# A nanobody against a DnaA N-terminal domain

A loop phenylalanine stands out at this site, ringed by side chains from the nanobody's framework and CDR3. It belongs to the target, a DnaA N-terminal domain-containing protein from Actinomycetota. All structures and binding effects here are computed, not measured.

Target sequence: MELQEIRNRWNEVLDAVLEVDRVSWLSFFDARLAEFDGTVLTLDFSDARKLSSSHEFSQVRINQHQILTQAIYKVFNIEVRIAEQ

Starting nanobody: QVQLVESGGGSVQPGGSLRLSCVVSGYTISDAFVGWFRQVPGKGLEWVSGIRVSTGKTYYADSVKGRFTISQDNAKNTVYLQMNSLKPEDTAMYYCAALIDDRRIGQVRAYWGKGTQVTVSS

Numbering is sequential along each chain, not by an antibody scheme. That phenylalanine, target F29, initially meets binder F37, L99, A110 and W112. Binder F33 and W47 rest against the target's helices, while CDR2 faces its acidic D15 and E19. Each candidate mutates the current lead, at first the starting nanobody.

## CDR3 beside target R7 and R32

Q to E at position 107 is predicted to impair binding. The glutamate forms salt bridges with target R7 and R32, but gives up packing against L33 and hydrogen bonds to the A31 and L33 backbone. Unlike an amide, a carboxylate cannot donate hydrogen bonds, and here the new charge pairs apparently fall short of compensating.

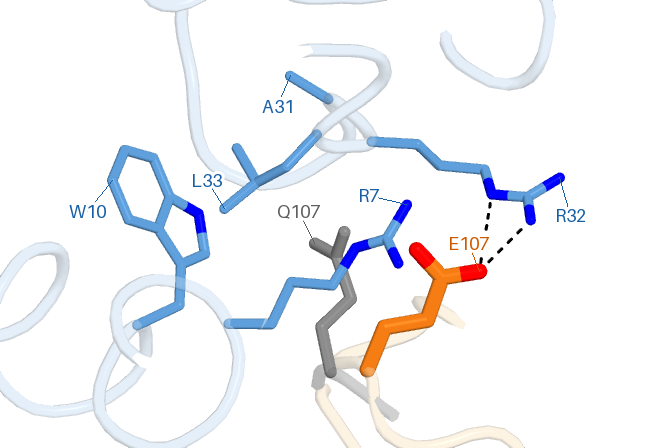
Q to E at position 107, old side chain gray and new orange, with target R7, A31, R32 and L33 in blue. In every panel, a dashed line is a polar contact in that particular model; the discussion ignores those that don't recur across predictions.

With R to K at position 109, the modelled interface is essentially unchanged, and the current lead stays. Lysine loses the salt bridge to target D30 but also escapes the like charge of R32, effects that may cancel.

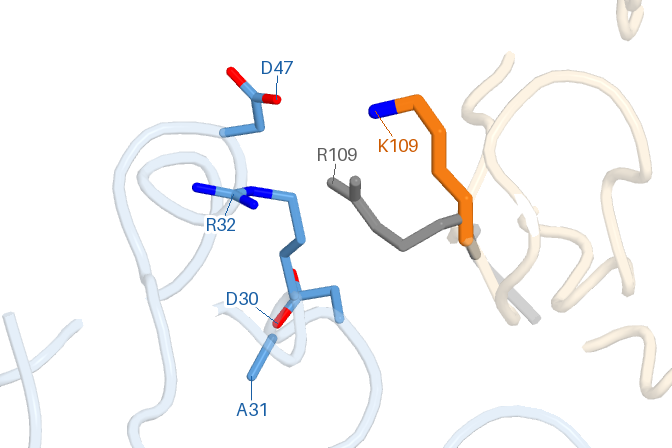
R to K at position 109, with target D30 and R32.

## CDR2 and CDR3 along the helices

Y to F at position 59 with G to P at position 106 is predicted to impair binding severely. The original residues hydrogen-bond to target E19 and Q4, respectively. Phenylalanine lacks the hydroxyl and proline constrains the backbone, but the candidate cannot be placed reliably, leaving the cause open.

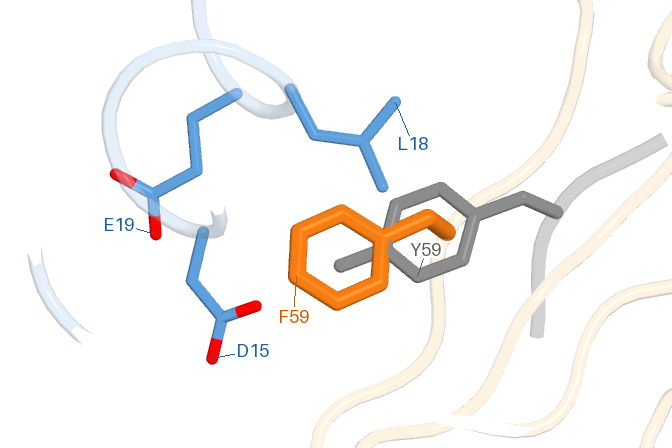
Y to F at position 59, with target L18 and E19.

The next candidate combines R to Y at position 52, L to V at 99, I to V at 105 and A to M at 110, and the modelled interface deteriorates sharply. No dependable pose emerges. The mutations remove the charge paired with target D15 and reshape side chains against F29, and either could matter.

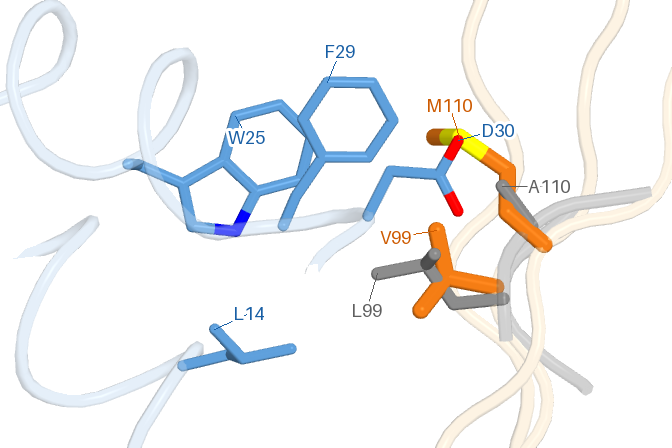
A to M at position 110 and L to V at 99, overlaid on the earlier pose near target F29 and D30.

V to G at position 108 is predicted to impair binding greatly. Valine lies against target N11, whereas the glycine candidate has no trustworthy placement. Lost packing and a looser loop are both plausible causes.

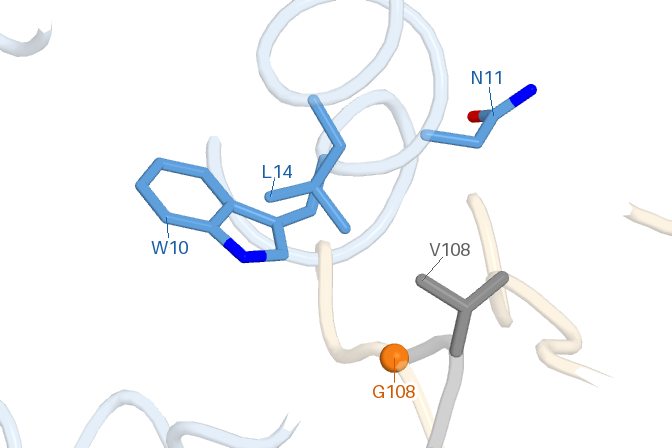
V to G at position 108, overlaid on the earlier pose near target W10 and N11.

Together, D to N at position 101, R to P at 103, Q to E at 107 and V to I at 108 leave predicted binding about level, and none is kept. Binder E107 again pairs with target R7 and R32, and isoleucine reaches target W10 as well as N11. The asparagine grazes target N8, while the proline makes no lasting contact. Something in this group seems to offset the glutamate's earlier cost.

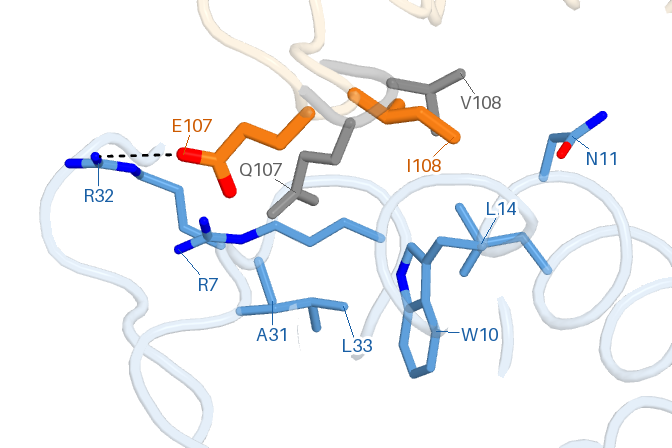
Q to E at position 107 and V to I at 108, with target R7, W10, N11 and R32.

After R to Q at position 52, the modelled interface deteriorates badly. Neutral glutamine cannot reproduce the salt bridge to target D15, and the pose becomes uncertain, suggesting that this pair anchors CDR2.

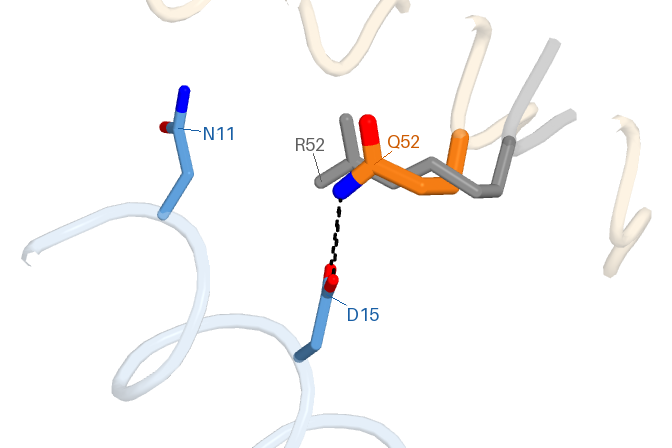
R to Q at position 52, with target N11 and D15.

Combining Y to F at position 59, G to L at 106, V to P at 108 and R to F at 109 is predicted to impair binding heavily. Each new side chain finds something to pack against. However, the hydrogen bond to target E19, the salt bridge to D30 and framework packing on L51 disappear, and the blame cannot be apportioned.

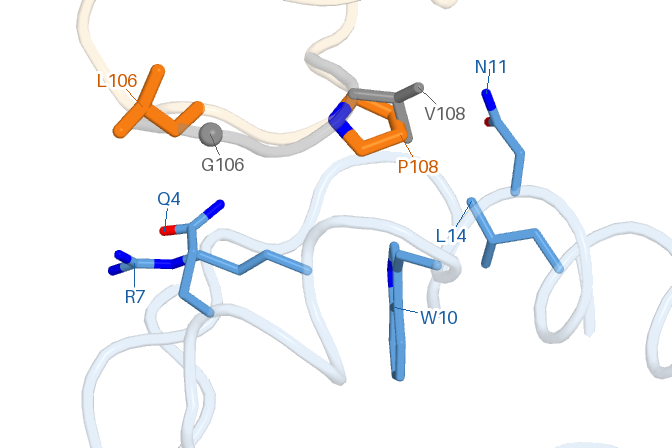
V to P at position 108 and G to L at 106, with target Q4, W10 and N11.

## The patch around target L14, W25 and F29

L to P at position 99 with Q to E at position 107 is predicted to improve binding, and this candidate becomes the current lead. Leucine meets only target F29, whereas proline also packs against L14 and W25, and its backbone hydrogen-bonds to N11. The glutamate pairs with target R7 and R32. Since that mutation alone is unfavorable, the gain points to proline, whose compact ring may seat the loop against this hydrophobic patch.

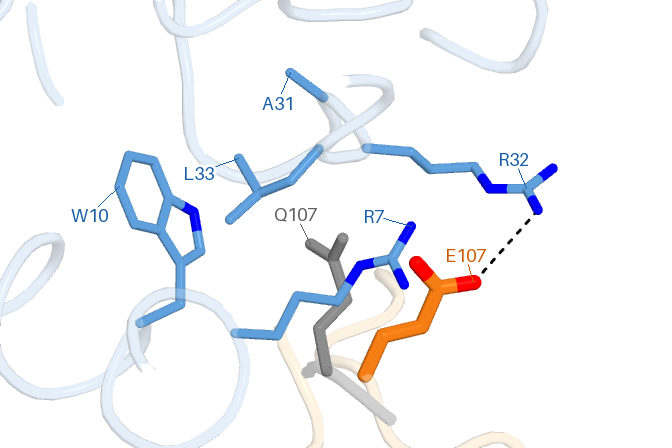
Q to E at position 107, with target R7 and R32.

With F to Y at position 33, Y to R at 59, P to R at 99 and D to E at 101, the modelled interface deteriorates greatly. Binder R59 gains a salt bridge to target E19, but position 33 leaves target L18 and position 99 leaves W25. Binder L45 also loses its backbone bonds to target K50 and S52. Placing a charge against the hydrophobic patch may contribute.

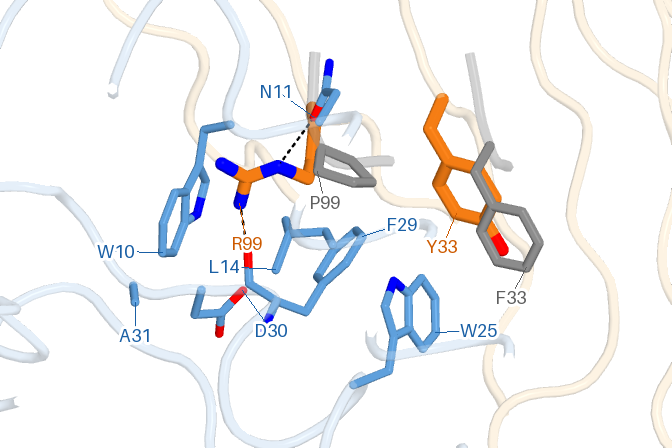
P to R at position 99 and F to Y at 33, with target L14, W25 and F29.

V to D at position 108 is predicted to impair binding severely. In the current lead, valine packs against target W10 and N11. Aspartate yields no reliable pose, perhaps because stripping water from a carboxylate there is costly.

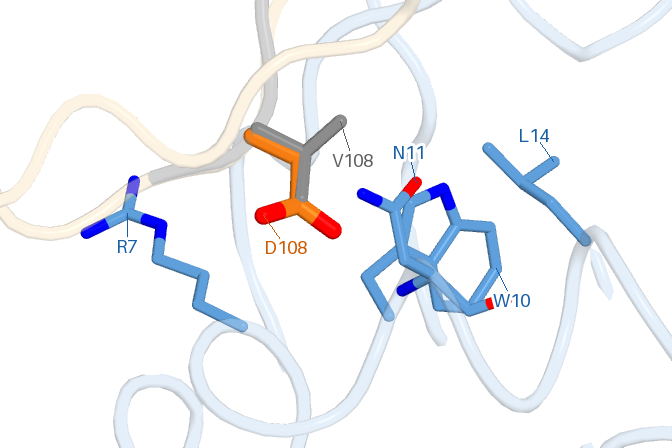
V to D at position 108, overlaid on the earlier pose near target W10 and N11.

Another candidate carries P to Q at position 99, I to F at 100, E to D at 107 and V to P at 108, and its modelled interface deteriorates steeply. Aspartate preserves the salt bridges to target R7 and R32. Position 99, however, loses target N11 and W25, position 108 shifts from N11 toward R7 and L33, and binder L45 loses contacts with the target's R49 to S52 loop.

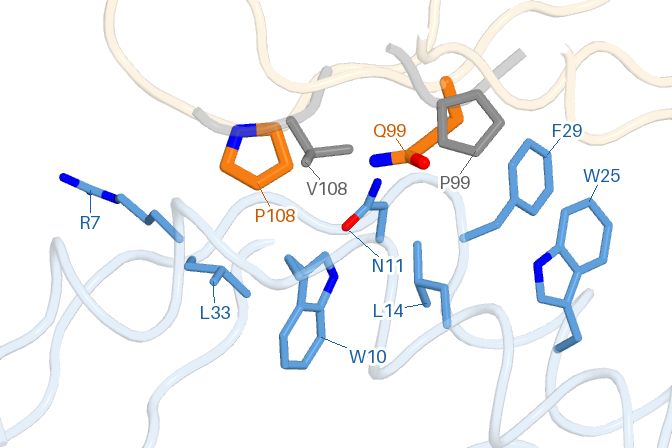
P to Q at position 99 and V to P at 108, with target W10, N11, W25 and F29.

Pairing P to Y at position 99 with A to I at position 110 is predicted to impair binding drastically. Both enlarge residues that touch target F29. Crowding is plausible, though without a credible pose it remains a guess.

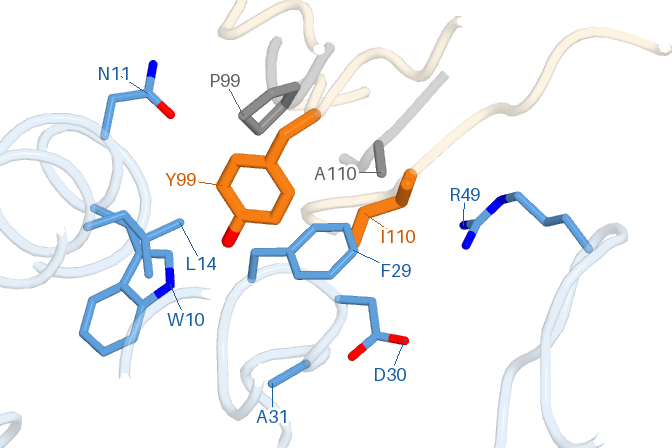
P to Y at position 99 and A to I at 110, overlaid on the earlier pose near target L14, F29 and D30.

## The edge at target Q4

With G to R at position 106, the modelled interface improves, and the mutation joins the current lead. The backbone hydrogen bond to target Q4 remains, and the new side chain lies against that residue. No salt bridge appears, so added packing is the likelier explanation.

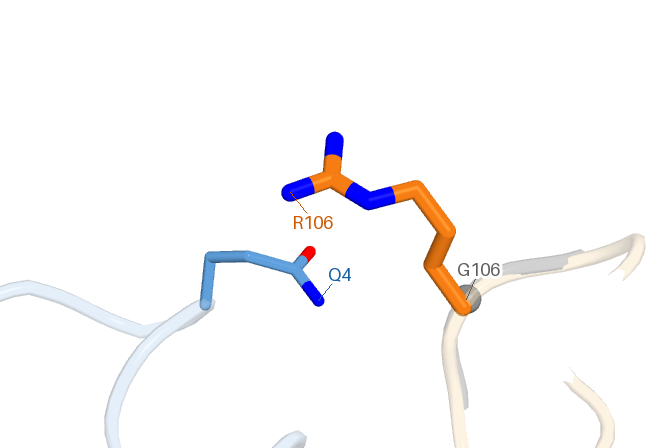
G to R at position 106, with target Q4.

Y to H at position 59 plus R to L at position 106 is predicted to impair binding strongly. Histidine keeps contact with target L18, but leucine trades Q4 for a backbone hydrogen bond to R7. Binder P99 also loses target N11 and W25, suggesting a disturbance that spreads through CDR3.

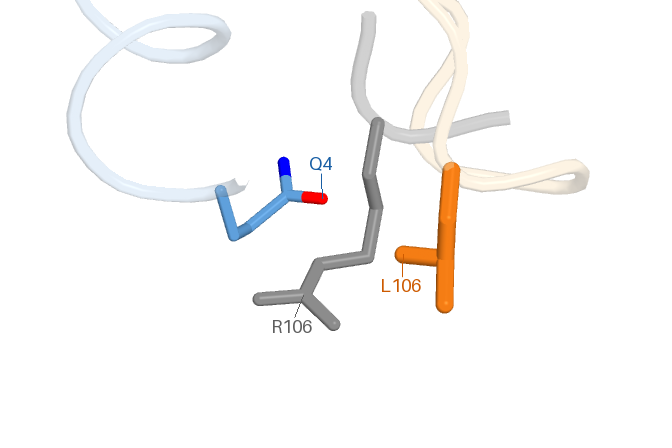
R to L at position 106, with target Q4.

## The start of CDR3 and the interface rim

R to K at position 103 makes no appreciable difference to predicted binding and is not kept. Neither side chain holds a contact with the target, which fits the indifference.

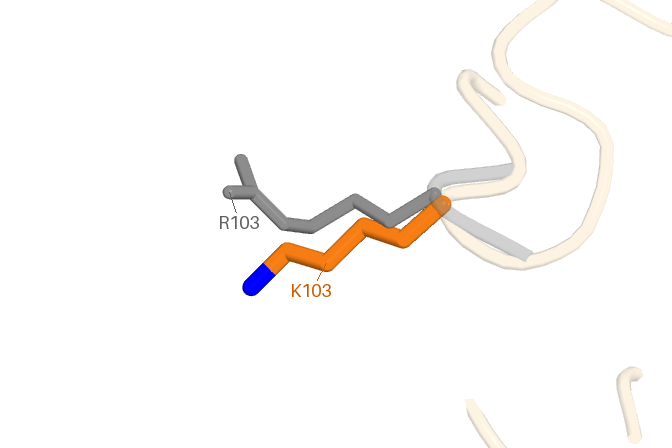
R to K at position 103, with no target residue near enough to draw.

When I to L at position 100, D to T at 101, R to E at 106 and A to T at 110 come together, the modelled interface deteriorates. The threonines add hydrogen bonds to target N11 and the F29 backbone, while position 106 stops packing against Q4. That loss may matter, but it is not isolated here.

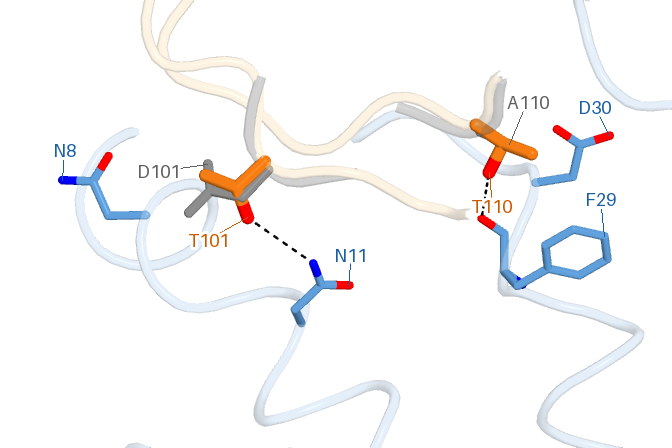
A to T at position 110 and D to T at 101, with target N11, F29 and D30.

P to K at position 99 is predicted to impair binding greatly. Lysine still touches target L14 and F29 and bonds to the F29 and A31 backbone, but loses N11 and W25. Binder E107 also parts from target R7, supporting the idea that proline positions the rest of the loop.

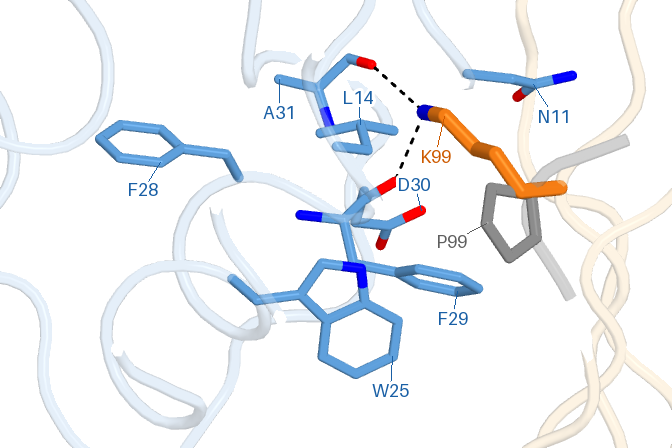
P to K at position 99, with target N11, L14, W25, F29 and A31.

The combination of G to T at position 56, Y to L at 59, D to Q at 101 and R to K at 109 is predicted to improve binding and is carried forward. Glutamine packs against target N8, which aspartate only grazes, and lysine packs against R32 despite their like charges. Threonine has no stable target contact, leucine only brushes target L18, and binder K57 loses its salt bridge to target E19. These mixed changes do not clearly explain the gain.

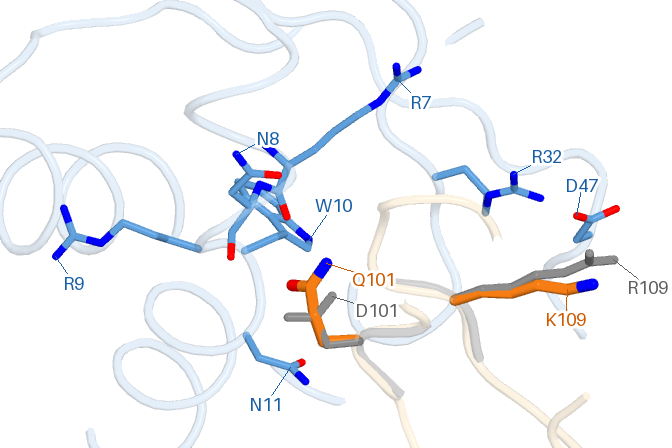
D to Q at position 101 and R to K at 109, with target N8 and R32.

## The whole interface

That last candidate is the best overall and is predicted to bind far better than the starting nanobody. It carries T56, L59, P99, Q101, R106, E107 and K109.

Final sequence: QVQLVESGGGSVQPGGSLRLSCVVSGYTISDAFVGWFRQVPGKGLEWVSGIRVSTTKTLYADSVKGRFTISQDNAKNTVYLQMNSLKPEDTAMYYCAAPIQDRRIREVKAYWGKGTQVTVSS

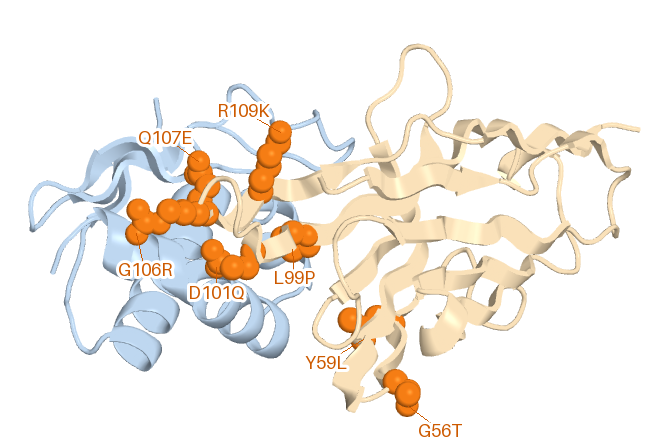
The final complex, target pale blue and binder pale orange, with side chains that differ from the start as orange spheres.

The predictions favor a hydrophobic collar around target F29, formed by binder F37, P99, A110 and W112. Binder F33 and W47 extend the packing across the helices, and L45 pairs its backbone with target K50 and S52. Proline is the preferred residue at binder position 99. Lysine there is strongly disfavored, as are the combinations containing arginine, glutamine or tyrosine.

Around this core, the models favor binder R52 opposite target D15, and arginine at position 106 against target Q4. Glutamate at 107 complements target R7 and R32 alongside binder P99, though it is unfavorable alone. Position 108 suits a branched hydrophobic side chain against target W10 and N11. Position 103 appears tolerant, 109 accepts either arginine or lysine, and the benefit of binder T56, L59, Q101 and K109 is seen only as a group.

The predictions argue against neutralizing binder R52, against glycine or aspartate at 108 and, less certainly, against enlarging binder A110. Above all, they disfavor gaining a hydrogen bond or salt bridge at the expense of CDR3's close fit.